Q: How does a small protein grip a site that mixes an exposed strand edge, oily patches and charges of both signs? That is the problem posed by a YcxB family protein from Luteolibacter.

The target sequence is: MLKAARSGGCPHWCFDPQGVQLLSGPNEFFYEWSTLDRVVSDDDLVVMISNRYALECIPTRFFKGTEDVARLLEFARDAGLPVLDYRKPRSAAP

The starting minibinder, 78 residues long, is: SKRRRPIEVEFDEEEQKRELLTSAKRKIKQLKNRKPFKSAVKQLEKSIEIAEKLDAGDPKAIKKARKIIFIFISLLIN

Backbone model:
Amino acid sequence: MLKAARSGGCPHWCFDPQGVQLLSGPNEFFYEWSTLDRVVSDDDLVVMISNRYALECIPTRFFKGTEDVARLLEFARDAGLPVLDYRKPRSAAP
Amino acid sequence: SKRRRPIEVEFDEEEQKRELLTSAKRKIKQLKNRKPFKSAVKQLEKSIEIAEKLDAGDPKAIKKARKIIFIFISLLIN
């Protein structure tokens, strides 16, 4: 029941208005939004595309909630990136 | 400013591999049901089988999953 350590060796993504950062132990990779071609999201994945391939694919389940996915897409949009949002709204359709 | 607080997403490499391959499989199923892309679907299914046999720590496993997802997205956009 001991949670995995969250010290400097725990891999994670960090998103902010400047770009996308991957932190994995001593390794660190950073991509400015302006270097990407587009962001595509559906209910399963957030995908960052550059040079005709998927640079990063993040399962939406890894985010704490759908609000964080929306904020990520807003960061990309504010930076001028095309954003293709195929996420379906949850509705109480009988 | 305060409204620009970073979003942090923790992950485990084994969990990432499993989630990406699971998502790729679901997307391939959608292609089989909607369009006659039998040859492309077969190649994607073979790529999934290869990726599933790789160790989670093998960088090729994630790379294959990303390639499959990119191909699916390219088909959706078109």

A: It has to satisfy backbone hydrogen bonds and cover nonpolar surface without stranding charges away from water. All structures and binding changes here are computed predictions, not laboratory measurements.

Q: Each mutant carries binder replacements made on the baseline, the best design so far. What does G57Y do, at a loop glycine with no lasting target contact?

A: It scores above the start and becomes the baseline. The tyrosine only grazes target R6, while binder Q16 gains a hydrogen bond to the backbone of target C57, so the benefit may be indirect.

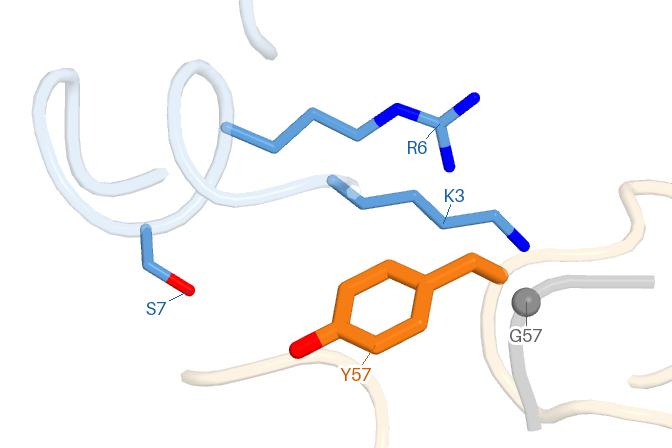
G57Y beside target K3, R6 and S7, with the old residue gray, the new one orange and the target's residues blue. Dashes in these pictures mark polar contacts in a single prediction; some don't hold up in repeat predictions, and the text doesn't count them.

Q: What about R5E, P6F and L31A? In the opening loop, R5 makes a backbone hydrogen bond to target R71 and P6 touches target D16. Helical L31 has no steady partner.

A: Computed binding goes down. F6 still meets target D16, but the hydrogen bond disappears and binder I7 loses target L72 and F75. The loop probably sits less well, though no single replacement can be blamed.

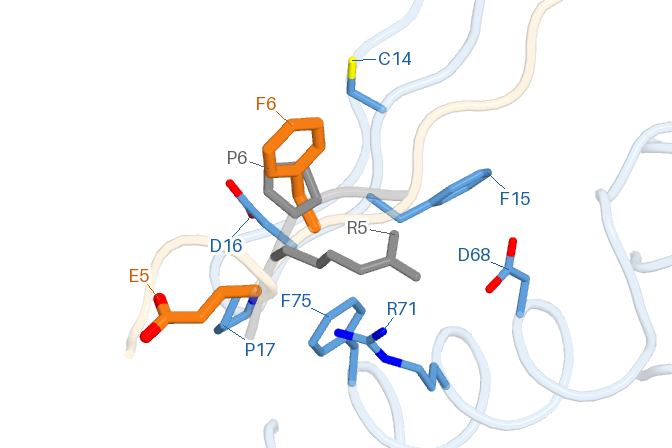
R5E and P6F with target D16, P17, R71 and F75.

Q: And R5G alone? That arginine, besides its backbone bond, holds a positive charge close to target R71.

A: Predicted binding is weaker. G5 only brushes target R71 and F75. Both replacements here remove the like charge but lose the hydrogen bond, suggesting that loop geometry outweighs the repulsion.

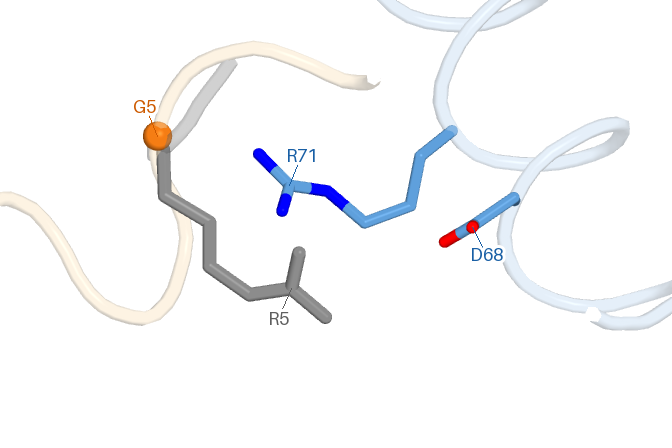
R5G with target D68 and R71.

Q: How do E10R, E13T and E19R fare? Strand residue E10 touches target H12. In the first helix, E13 touches target P11, while E19 lies against target P59 and F62 and forms a salt bridge with R61.

A: The mutant scores far below the baseline and cannot be placed reliably on the target. An arginine facing target R61 plausibly turns attraction into repulsion, but the other replacements may contribute.

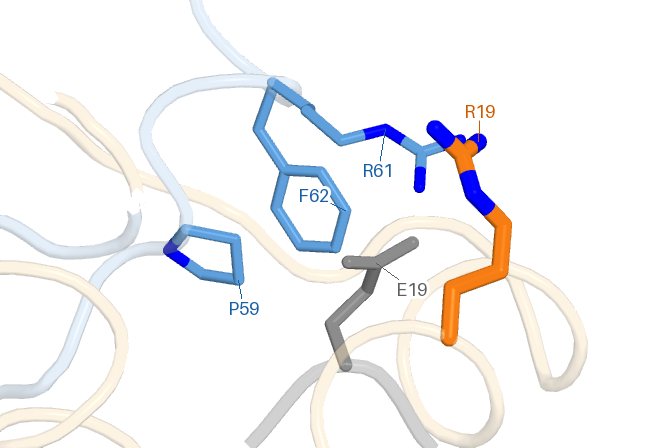
E19R laid onto the earlier design's pose, with target P59, R61 and F62.

Q: What happens with E15L, Q30E and R34Y? Helical E15 rests on target F62, while helical Q30 and loop residue R34 lack steady contacts.

A: The modelled interaction gets much weaker. L15 still touches target F62, and the other two remain unengaged. Binder Q16 loses its hydrogen bond to target C57, but the contacts do not clearly explain so large a drop.

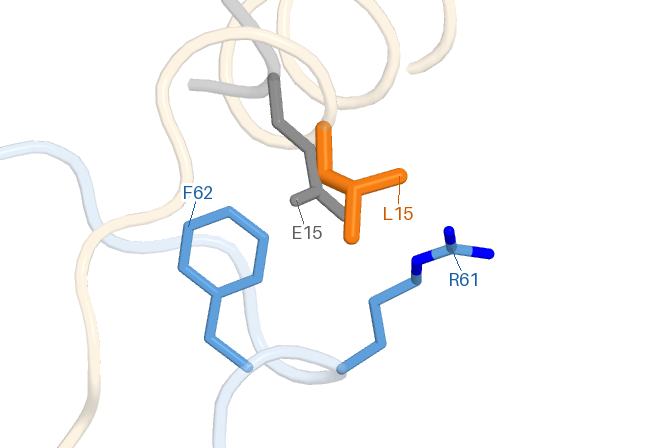
E15L with target R61 and F62.

Q: In the baseline, loop residue K2 also makes a backbone hydrogen bond to target R71. What does K2Y do?

A: It is expected to reduce affinity. The tyrosine finds no stable contact, so the binder's tail may have lost a tether.

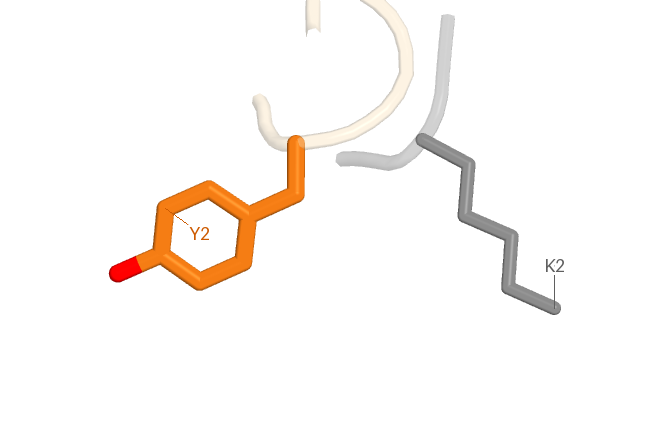
K2Y, with no target residue close enough to draw.

Q: And E19I alone, at the glutamate paired with target R61?

A: Computed binding falls sharply. Isoleucine still touches target P59, R61 and F62 but cannot form the salt bridge, and binder S23 loses its hydrogen bond to target D44. Filling the space is apparently no substitute for the negative charge.

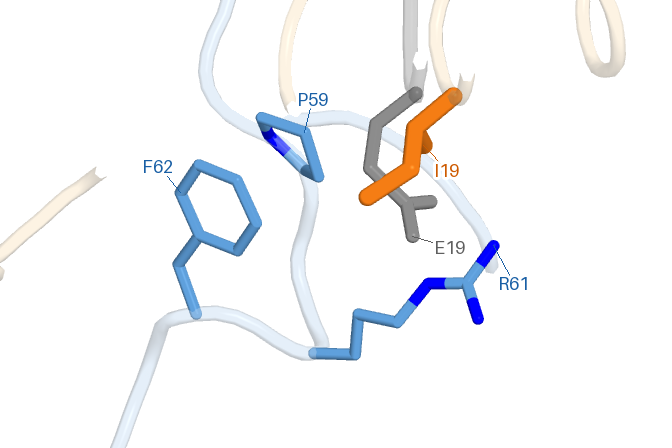
E19I with target P59, R61 and F62.

Q: What of L20V, Q30M and R66S? L20, in the first helix, touches target C57 and P59. Q30 has no steady partner, and R66, in the third helix, lies along target E56 and C57.

A: This mutant scores below the baseline. V20 keeps both neighbors, but S66 hardly reaches the target and binder F70 loses target Y53. Lost bulk at position 66 is one possible cause.

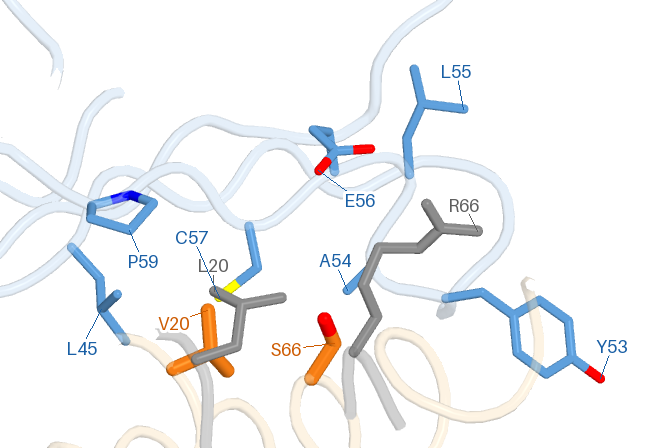
R66S and L20V with target A54, E56, C57 and P59.

Q: How about I7V, R66Y and F70Y? Strand residue I7 pairs its backbone with target F15 and touches target F63, D68, R71, L72 and F75. R66 meets target E56 and C57, and F70, one turn along, meets target I49, R52, Y53 and A54.

A: Predicted binding is stronger, and this becomes the baseline. The pose shifts. V7 keeps the backbone pairing but releases target L72 and F75, and Y66 covers target L45 and C57. Y70 settles against target V40, L45 and V47 and hydrogen-bonds to D42. Tyrosine's ring and hydroxyl plausibly suit an oily patch with an acidic rim, although the three replacements share the credit.

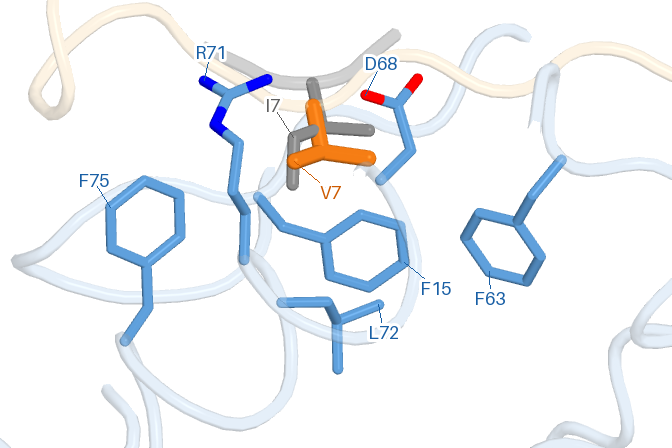
I7V with target F15, F63, D68, R71, L72 and F75.

Q: Binder L20 now rests against target L45. What does L20N do?

A: The modelled interaction becomes far weaker, and no dependable pose emerges. A polar amide probably pays to shed water beside a leucine that offers no side-chain hydrogen bond in return.

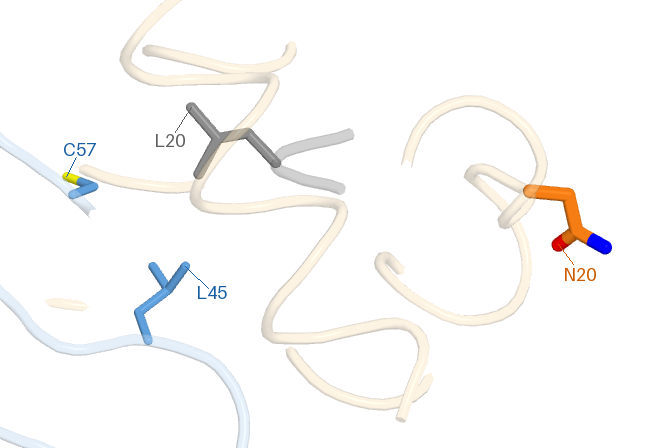
L20N laid onto the earlier design's pose, with target L45 and C57.

Q: And L20I, Y66F and Y70W? All three old residues touch target L45, and Y70 also bonds to target D42.

A: Computed binding goes down steeply. Of the three, only F66 stays on target L45. I20 moves to target C57, and W70 touches target V40, D42 and Y86 without the hydrogen bond. Binder K27 also loses its salt bridge to target D44. Shape and polar pairing seem to matter beyond oiliness, though the individual effects cannot be separated.

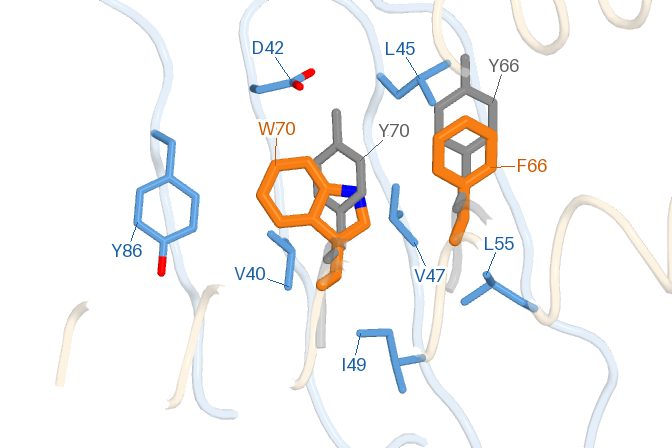
Y70W and Y66F with target V40, D42, L45, V47 and Y86.

Q: What about K2F? In this baseline, K2 only skims target R71.

A: Predicted binding is essentially unchanged. Phenylalanine makes no lasting contact, like tyrosine earlier, but this time there is no hydrogen bond to lose, which may explain the difference. The baseline stays.

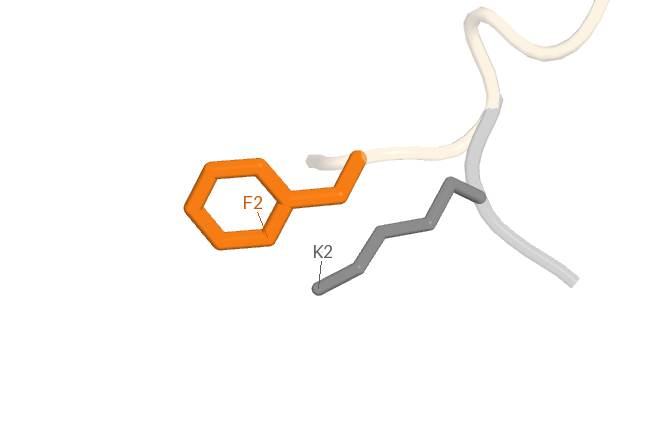
K2F, with no target residue near enough to show.

Q: How do R3Q, F11I and S74G turn out? Loop residue R3 grazes target R71 and F75, and F11, just past the strand, lies on target W13 and F62. Helical S74 hydrogen-bonds to target R38 and touches target L84.

A: The mutant scores about level with the baseline and is not kept. Q3 remains peripheral and G74 gives up the serine's contacts. I11 leaves target F62, keeps W13 and gains a backbone hydrogen bond with target P11. Gains and losses may cancel.

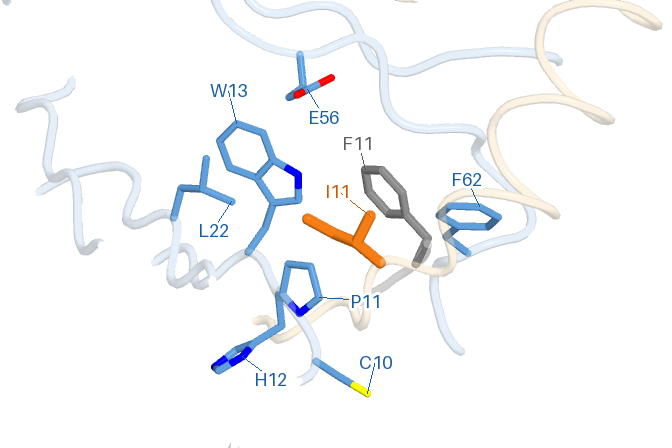
F11I with target P11, H12, W13 and F62.

Q: What does S23I do, where the first helix meets target D44?

A: Computed binding holds about steady, so serine stays. Isoleucine reaches target D44, L45 and P59, but binder L20 loses target L45, perhaps trading one nonpolar contact for another.

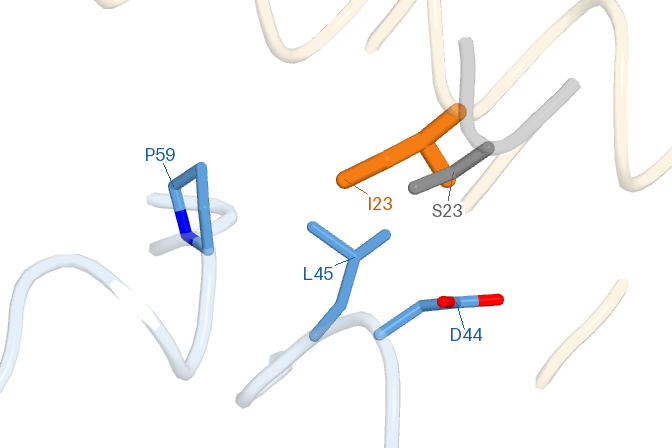
S23I with target D44, L45 and P59.

Q: And D58Y, at a loop aspartate without a steady target contact?

A: It is expected to reduce affinity greatly. The tyrosine has no partner either, yet binder K27 loses its salt bridge to target D44 and binder E19 loses target F62. Local contacts do not explain this, though an altered loop might reposition the helices.

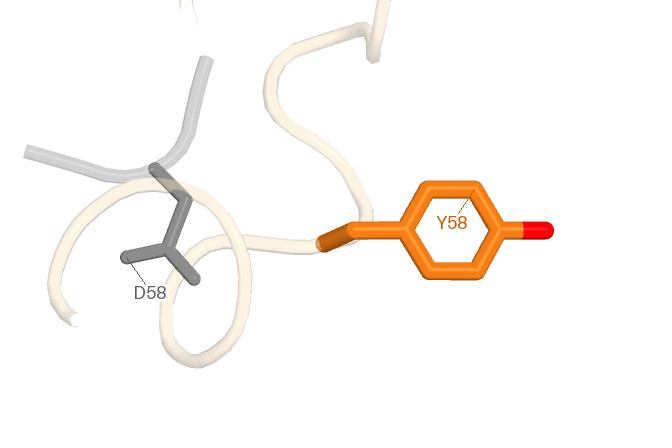
D58Y, with the old binder laid onto the new pose and no target residue close enough to draw.

Q: What about E15L, K67R and L75A? E15 touches target F62. In the third helix, K67 hydrogen-bonds to the backbone of target S50 and touches target L55, while L75 brushes target R38.

A: The modelled interaction is about as strong as before, and the baseline stands. L15 keeps target F62, R67 loses the hydrogen bond and A75 has no steady contact. Since E15L is tolerated here, the earlier drop may reflect its companions or the earlier pose.

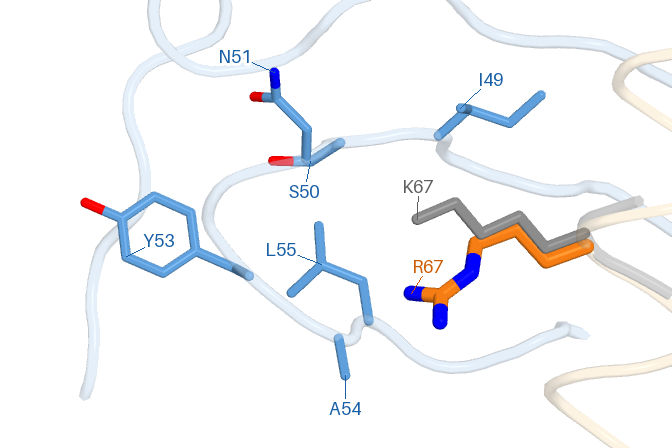
K67R with target S50, Y53, A54 and L55.

Q: Which design is best overall?

A: The one carrying G57Y, I7V, R66Y and F70Y. It scores far above the start, and its interface is predicted with confidence.

Its sequence is: SKRRRPVEVEFDEEEQKRELLTSAKRKIKQLKNRKPFKSAVKQLEKSIEIAEKLDAYDPKAIKKAYKIIYIFISLLIN

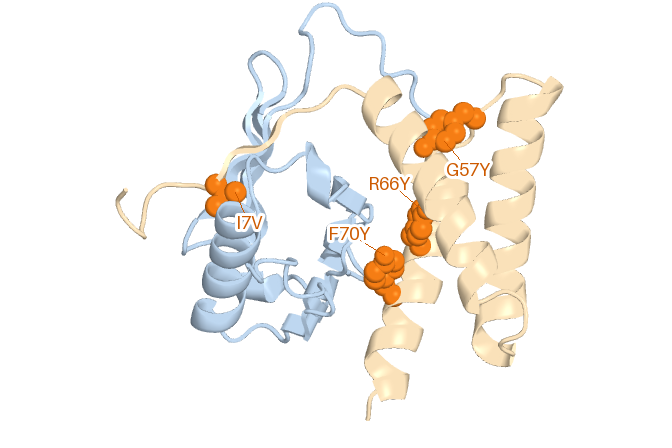
The whole final complex, with the target pale blue, the binder pale orange and side chains that differ from the start as orange spheres.

Q: So what does this target want from a binder?

A: The predictions favor a short strand, with nonpolar V7 and V9 pairing their backbones with target F15 and W13, and a preceding loop that keeps R5's backbone bond to target R71. Along the first helix they favor an acid at position 19 facing target R61 and leucine at 20 against target L45, while basic R26 and K27 meet the acidic patch of target D42 and D44. On the third helix, tyrosines at 66 and 70, introduced together with V7, cover the patch around target L45, with Y70 bonding to target D42.

They disfavor losing the charge at binder position 19, making 20 polar, or exchanging 20, 66 and 70 together for similar hydrophobic residues. Even the binder loop outside the main interface matters, with the predictions preferring tyrosine at 57 but aspartate over tyrosine at 58.